User: A phenylalanine with an aspartate right beside it marks this site on a DUF4279 domain-containing protein from Paenibacillus. The binder is an antibody Fv, numbered sequentially along each chain.

Target: MSITGNCSLNISSTNLDFDLLGKLNLTPTSVVGKGDFLTSKRKALYDVWIFEIQITNTFPLNNALESIAGHLSNVRHELSSLKSRYDVSLNCYLRSDYAQMGIDIAPEILKSIAELELGLQIHILSFGGVDS

Starting design: VH: DVQLQESGPSLVKPSQTLSLTCSVTGDSITNNEYSWIRKFPGNRLEYMGYVMNDGFTFYNPSLKSRISITRDTSKNQYYLDLNSVTTEDTATYYCANNKYQYWGQGTLVTVSA VL: DIVLTQSPATLSVTPGNSVSLSCRASQSVVKLLHWYQQKSHESPRLLIKYAKTLESGIPSRFSGSGSGTDFTLSINSVETEDFGMYFCQQSKKPNLTFGGGTKLEIK

A model of the two together, with the target as the first chain:
């Protein structure tokens, strides 16, 4: 079974300058404003800007990471400026129907992420035969 | 300066595929994201989709089963294919880059039997 | 989808007067709201980005304000070259959407 989920560039702060984020040349897939309701009882504590790519059977993890990292290499200066001001990370949400999963990230993709000086956060949802 | 120019047929029959080309001069298409937008009779604008530098795409969900946006970096060209057209696809079609707001001049495509 | 409602649909003005154009969003777009001008037989032209940031090369008589759901484009001392269509557009969610437009015409 293939792994599904998404990979995203996440940028957050108590006060994002969206004109500055626009210099990344990315259309965000999700934006949450500070004070927006996340649930009926919870308000967002931060501005959050997300650009997300879905992981599917035909567009696996390596392709999603390569796409985001490749784009960011073209705006490295702008990205560096944002990193000095805001919390910037790559996030992968990975889902499997099996209790165990293995992931493989190609060496050149790891090199690209490292050269961008980005943290990579991996969030795992693994649905095995054991309920918790 | 960056210039964008749409080209393709001005008349397409229902059920056929509408194919348009956006030719970009003054910059490499690998430097920007490029989008297709259309304007219907009555001045309603509709965002159709875009492609990233490496070819990954976003499509308007209302078009997702019919649309394909591709590019050829060696020709510095950007393409729209819209399948199974109806008369409701009659519109002026624009290509644009998202950051600098450069737009082509637009090309009117009429879908008629 | 986020629906953007522009009002009025048509606005007649004598050159030299000032006007305000409204855009209301069906849900908060924070500040990710942009304004375009389209004159007859021309392509859209970006005027204001992120609610209130003037695009390079746009005259200072144009200004934008608002956040959340209610946005305004203001034109101080309208000139004859300003007549045409004005559209708002949101980029908060990836299915980008446009307002229905306001036609600015000579009185």
């Amino acid at each position: 079974m293939s792994i599904t989920g998404n990979c995203s560039l996440n940028i957050s702060s108590t006060n994002l300058d969206f004109d500055l984020l626009g210099k990344l040349n990315l259309t965000p897939t999700s934006v949450v404003g500070k004070g927006d309701f996340l649930t009926s009882k919870r308000k967002a504590l931060y501005d959050v800007w997300i650009f997300e790519i879905q992981i599917t059977n035909t567009f696996p993890l390596n392709n999603a990471l390569e796409s985001i990292a490749g784009h960011l290499s073209n705006v490295r200066h702008e990205l560096s400026s944002l990193k000095s001001r805001y919390d910037v990370s790559l996030n992968c949400y990975l889902r499997s129907d099996y209790a165990q999963m293995g992931i493989d990230i190609a060496p050149e993709i790891l090199k690209s992420i490292a050269e961008l000086e980005l943290g990579l956060q991996i969030h795992i949802l693994s649905f095995g035969g054991v309920d918790s | 300066d960056v210039q964008l120019q749409e080209s393709g047929p001005s008349l397409v029959k229902p059920s056929q595929t509408l194919s348009l080309t956006c030719s970009v001069t003054g910059d490499s298409i690998t430097n920007n994201e490029y989008s297709w937008i259309r304007k219907f009779p009555g001045n309603r604008l509709e965002y159709m989709g875009y492609v990233m530098n490496d070819g990954f795409t976003f499509y308007n969900p209302s078009l997702k089963s019919r649309i394909s946006i591709t590019r050829d970096t060696s020709k510095n060209q950007y393409y729209l294919d819209l399948n199974s057209v109806t008369t409701e696809d009659t519109a002026t079609y624009y290509c644009a880059n998202n950051k600098y707001q450069y737009w082509g001049q637009g090309t009117l495509v009429t879908v008629s039997a | 989808d986020i629906v953007l409602t522009q009002s009025p649909a048509t606005l007649s003005v004598t050159p030299g007067n000032s006007v305000s154009l409204s855009c209301r969003a069906s849900q908060s777009v924070v500040k990710l709201l942009h304004w375009y001008q389209q004159k007859s037989h021309e392509s859209p032209r970006l005027l204001i980005k992120y609610a209130k940031t003037l695009e390079s090369g746009i005259p200072s008589r144009f200004s934008g304000s608002g956040s959340g759901t209610d946005f305004t484009l203001s034109i101080n001392s309208v000139e004859t070259e300003d007549f045409g269509m004005y559209f708002c557009q949101q980029s908060k969610k990836p299915n980008l959407t446009f307002g229905g437009g306001t036609k600015l015409e000579i009185k």

How do they meet?

Model: The structures and binding effects here are computed estimates that still need experimental confirmation. The light chain covers that pair, target Phe18 and Asp19, along with Val31. The heavy chain reaches target Asn25, Phe51, Ile53, Phe59 and the helix carrying Ser67. Each round is compared with the baseline, the best design so far.

User: Predict which way heavy-chain Phe56→Tyr/light-chain Tyr50→Asp shifts affinity.

Model: Downward; predicted affinity drops sharply. Heavy-chain Phe56 rests on target Ile53 and Phe59, and light-chain Tyr50 on target Phe18 and Asp19. The variant cannot be placed reliably. Its new aspartate may repel Asp19, but the two mutations' effects cannot be separated.

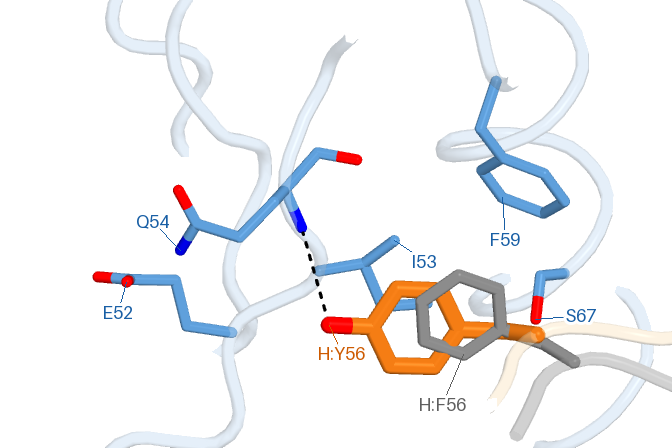
Heavy-chain Phe56→Tyr near target Ile53 and Phe59, with the old side chain gray, the new one orange and target residues blue. These views use one predicted model apiece and draw its polar contacts as dashes; the discussion ignores those that don't recur across predictions.

User: In your view, does light-chain Leu32→Ser/Tyr50→Arg push affinity up or down?

Model: Far down, by prediction. Light-chain Leu32 lies against target Phe18 and Val31, and Tyr50 also covers Phe18. No dependable pose emerges, but two polar replacements plausibly leave this hydrophobic patch poorly covered.

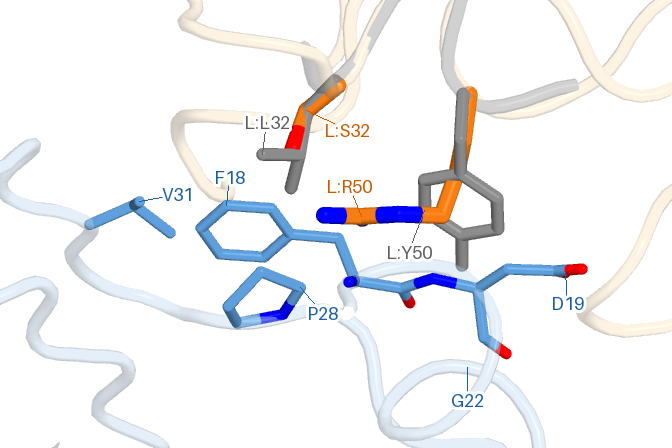
Light-chain Leu32→Ser/Tyr50→Arg, laid onto the earlier pose, near target Phe18, Asp19 and Val31.

User: Does light-chain Lys92→Leu enhance binding?

Model: No, it greatly reduces predicted binding. The lysine leans on target Val31, and the variant's placement is uncertain. Leucine would seem to suit a valine neighbour, so that contact does not explain the loss.

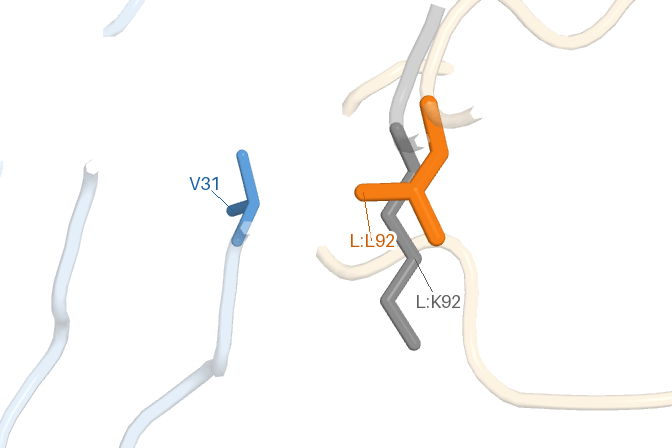
Light-chain Lys92→Leu beside target Val31.

User: Which way does light-chain Leu32→Val shift affinity?

Model: Downward; affinity is expected to drop. The new contacts are uncertain. Valine is hydrophobic but shorter, so leucine's reach toward target Phe18 and Val31 probably matters.

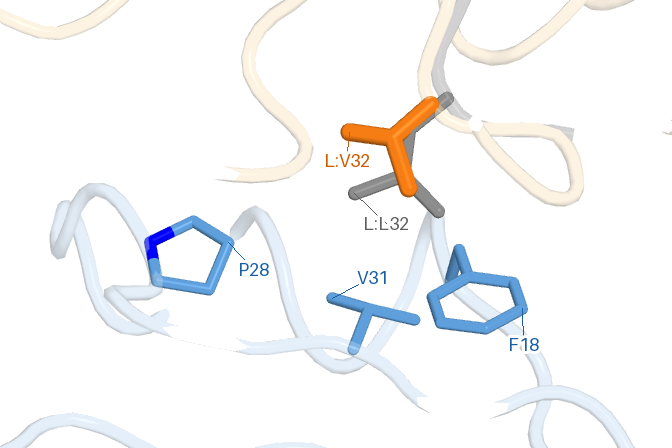
Light-chain Leu32→Val near target Phe18, Pro28 and Val31.

User: Is it up or down for heavy-chain Asn98→Gly?

Model: Down, and steeply, in the model. This CDR-H3 asparagine only grazes target Thr27, and the variant has no trustworthy pose. So light a contact hardly explains the result, though glycine may loosen the loop.

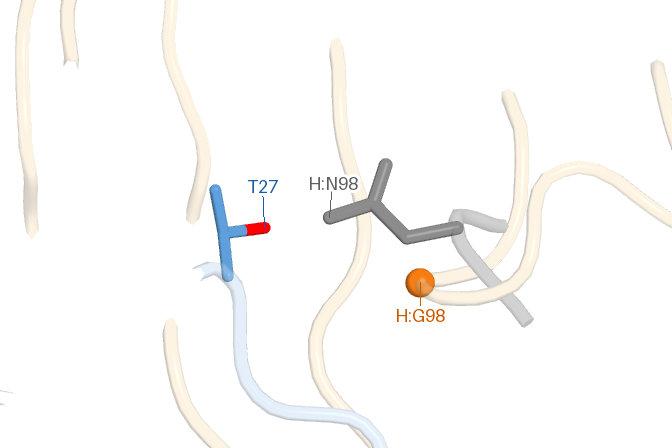
Heavy-chain Asn98→Gly beside target Thr27.

User: Does heavy-chain Lys99→Arg improve binding?

Model: Yes, predicted binding improves, and this variant replaces the starting design as the baseline. Lysine sits against target Asn25, whereas arginine brushes Gly22, Lys23 and Asn25. Its broad guanidinium group offers more ways to hydrogen-bond, but these faint contacts do not establish a cause.

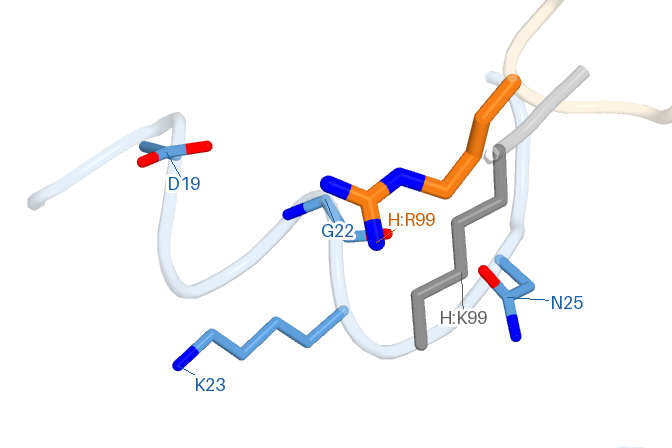
Heavy-chain Lys99→Arg near target Gly22, Lys23 and Asn25.

User: Predict the direction for light-chain Tyr50→Asn.

Model: Upward; computed affinity rises, and the mutation is kept. Tyrosine simply rests on target Phe18 and Asp19. Asparagine still touches Phe18 and hydrogen-bonds to both its backbone and Asp19. Light-chain Thr53 also gains a hydrogen bond to Asp19, while light-chain Lys49 loses its salt bridge there. The smaller amide seems to allow a polar network worth that trade.

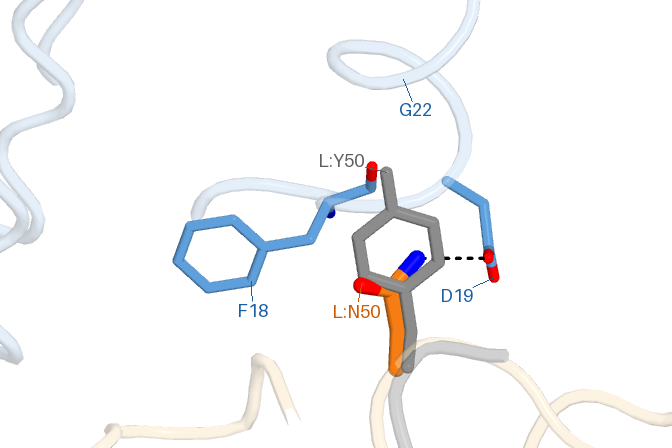
Light-chain Tyr50→Asn near target Phe18 and Asp19.

User: Would you say heavy-chain Asn31→Val moves affinity up or down?

Model: Neither, it seems; the prediction is about the same, so the baseline keeps Asn31. This CDR-H1 residue skims target Asn25 and Asn74, and valine skims only Asn74. Contacts from heavy-chain Met52 to target Ser67 and heavy-chain Arg99 to target Gly22 also lapse, apparently at little cost.

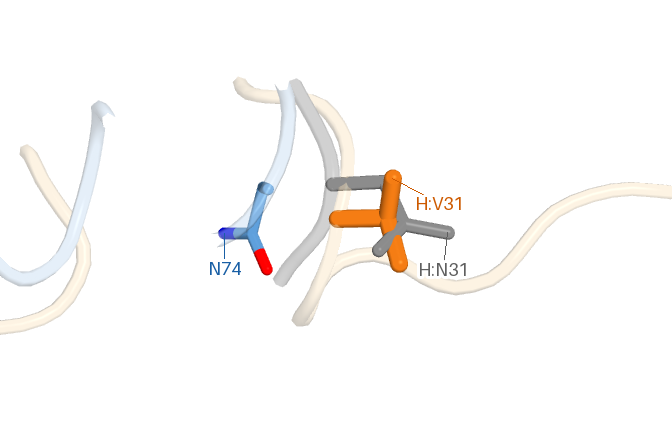
Heavy-chain Asn31→Val beside target Asn74.

User: Does heavy-chain Asp54→Leu/Phe56→Asn enhance binding?

Model: Yes, predicted binding is far stronger, and both mutations join the baseline. In CDR-H2, Asp54 touches only target Ser67, while leucine spreads across Phe59, Asn63, Glu66 and Ser67. At position 56, asparagine gives up target Ile53, keeps Phe59 and hydrogen-bonds to Ser67.

Elsewhere, heavy-chain Glu33 gains a hydrogen bond to the target Thr27 backbone, heavy-chain Asn31 replaces Thr30 in bonding to target Asn74, and heavy-chain Met52 leaves target Ser67 and His71. Covering Phe59 and removing a negative charge near Glu66 may both help, but neither mutation can take the credit alone.

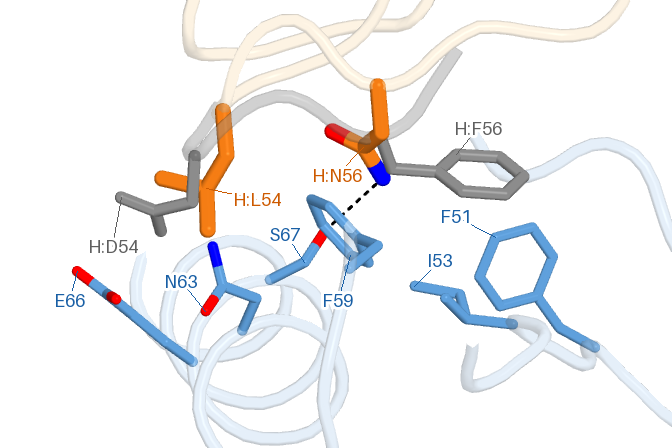
Heavy-chain Asp54→Leu/Phe56→Asn near target Phe59, Asn63, Glu66 and Ser67.

User: In which direction does heavy-chain Leu54→His/Arg99→Gln shift affinity?

Model: Downward; the predicted loss is large. Of leucine's target contacts, histidine keeps only Glu66. Glutamine hydrogen-bonds to target Asn25, as arginine does in this baseline. Heavy-chain Asn32 and Asn31 lose their bonds to target Asn25 and Asn74 respectively, although heavy-chain Thr30 regains Asn74 and Asn56 reaches target Ile53. Either mutation could be responsible.

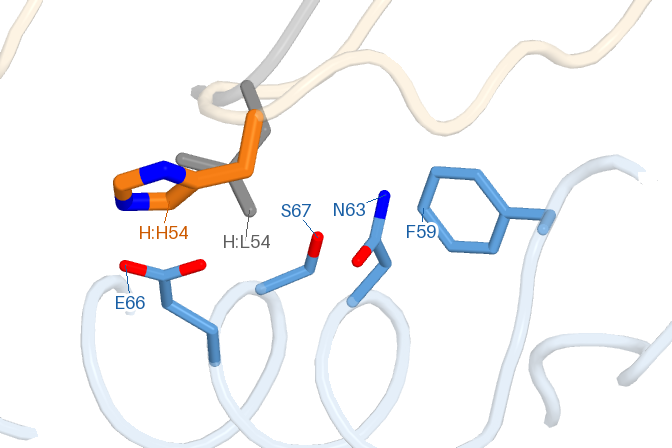
Heavy-chain Leu54→His near target Phe59, Asn63, Glu66 and Ser67.

User: What is your reading of heavy-chain Met52→Glu/light-chain Thr53→Asn, up or down?

Model: Far down, as modelled. Methionine lies against target Phe51, which glutamate scarcely reaches. Asparagine touches target Asp19 but lacks threonine's hydrogen bond. Heavy-chain Asn31 and Asn32 again lose their bonds. Heavy-chain Leu54 gains target Phe51 and Ile53, and light-chain Lys92 forms a salt bridge with target Asp36, evidently without compensating. A charge beside Phe51 and the lost hydrogen bonds are both plausible costs.

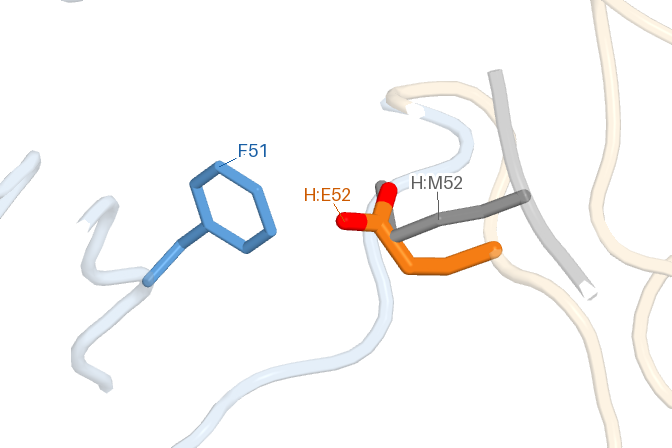
Heavy-chain Met52→Glu beside target Phe51, with the old binder laid onto the new pose.

User: Does heavy-chain Arg99→Gln alone enhance binding?

Model: No, computed binding is much weaker. Arginine's hydrogen bond to target Asn25 gives way to one from glutamine to the Gly22 backbone. Heavy-chain Asn32 loses its bond to Asn25 in both glutamine variants, suggesting that arginine helps organize that region. This mutation could account for the earlier paired loss, leaving histidine's effect unresolved.

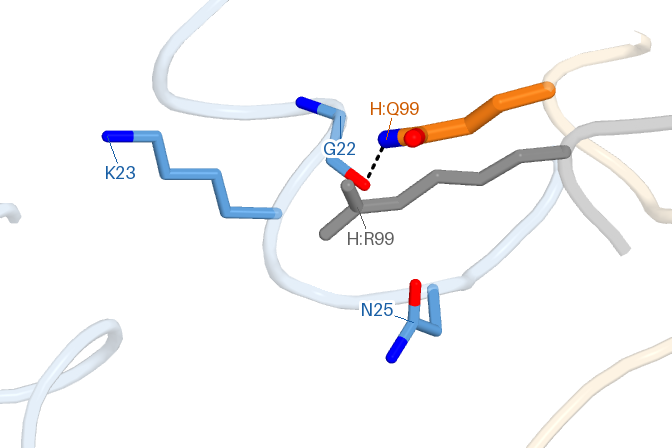
Heavy-chain Arg99→Gln near target Gly22, Lys23 and Asn25.

User: Predict how light-chain Pro94→Gln shifts affinity.

Model: In neither direction; predicted affinity is about unchanged, and proline stays. Both residues touch target Thr29. The variant adds backbone-to-backbone hydrogen bonds from light-chain Gln94 to Thr29 and light-chain Lys92 to target Val31, while heavy-chain Leu54 loses target Asn63. Giving up proline's rigidity may offset the new bonds.

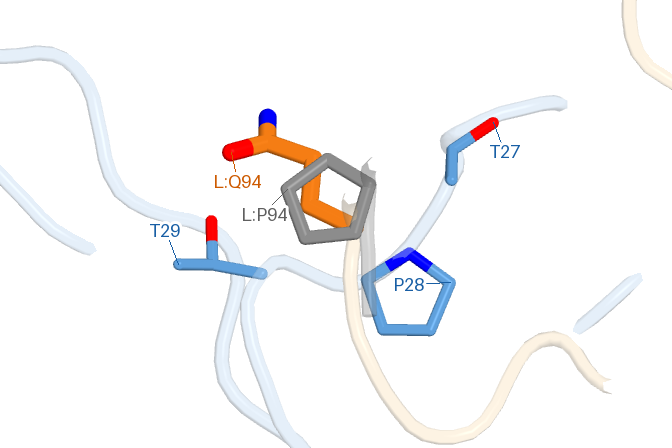
Light-chain Pro94→Gln near target Thr27, Pro28 and Thr29.

User: Do you expect light-chain Asn50→Lys/Thr53→Lys to push affinity up or down?

Model: Down, by a wide predicted margin. Both baseline residues hydrogen-bond to target Asp19, and Asn50 also bonds to the target Phe18 backbone. The variant's pose is unresolved. Lysines complement aspartate's charge but may be too long for this close network, or repel one another beside light-chain Lys49.

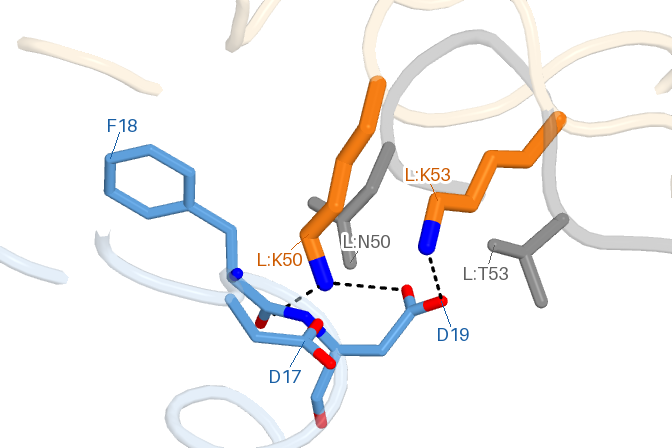
Light-chain Asn50→Lys/Thr53→Lys near target Asp17, Phe18 and Asp19.

User: Does light-chain Asn50→Leu strengthen binding?

Model: No, it reduces predicted binding. Leucine still touches target Phe18 and Asp19, but its side chain cannot make asparagine's hydrogen bonds. Light-chain Thr53 loses Asp19, and the light-chain Lys49 salt bridge returns. This resembles the tyrosine arrangement, supporting the idea that the hydrogen bonds matter more than that bridge.

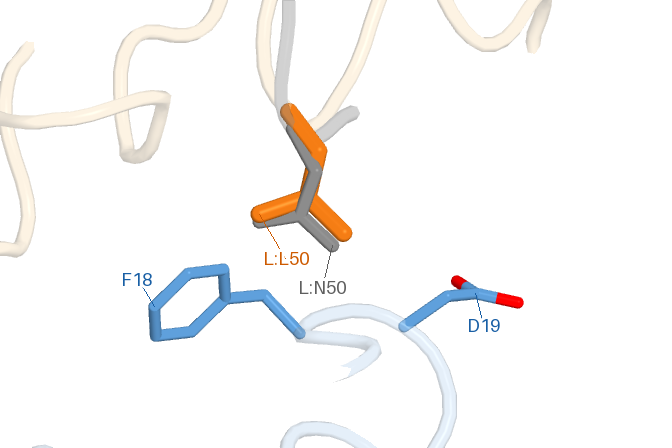
Light-chain Asn50→Leu beside target Phe18 and Asp19.

User: Which design is best overall?

Model: It carries heavy-chain Asp54→Leu/Phe56→Asn/Lys99→Arg and light-chain Tyr50→Asn. It is predicted to bind far better than the start, with a confidently modelled interface.

Final design: VH: DVQLQESGPSLVKPSQTLSLTCSVTGDSITNNEYSWIRKFPGNRLEYMGYVMNLGNTFYNPSLKSRISITRDTSKNQYYLDLNSVTTEDTATYYCANNRYQYWGQGTLVTVSA VL: DIVLTQSPATLSVTPGNSVSLSCRASQSVVKLLHWYQQKSHESPRLLIKNAKTLESGIPSRFSGSGSGTDFTLSINSVETEDFGMYFCQQSKKPNLTFGGGTKLEIK

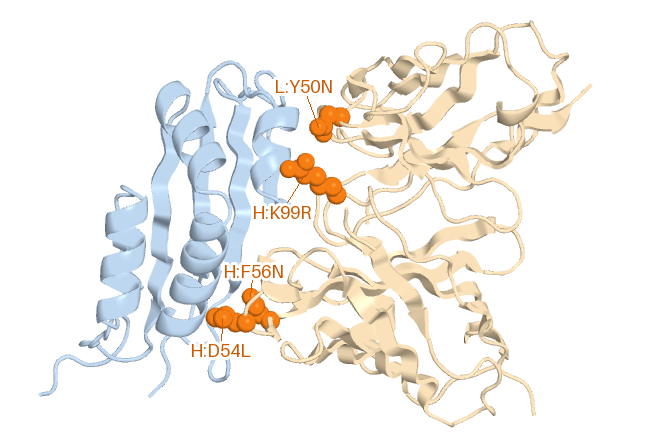
The whole final complex, with the target pale blue, the binder pale orange and side chains that differ from the start as orange spheres.

User: What does this target want from a binder?

Model: On the light chain, the predictions favor compact, neutral hydrogen-bond donors, Asn50 and Thr53, facing target Asp19. They also favor leucine's hydrophobic reach at position 32 over target Phe18 and Val31, and lysine at 92.

On the heavy chain, they favor hydrophobic Leu54 paired with polar Asn56 around target Phe59 and Ser67. Arg99 and Asn98 supply hydrogen bonds to target Asn25 and Thr27 in the final model, and nonpolar Met52 probably suits target Phe51.

The predictions argue against shortening light-chain Leu32, placing leucine at light-chain 50 or 92, and using glycine at heavy-chain 98 or glutamine at 99. Charged residues at light-chain 50 and 53 or heavy-chain 52 also look unfavorable, though that evidence comes only from paired mutations.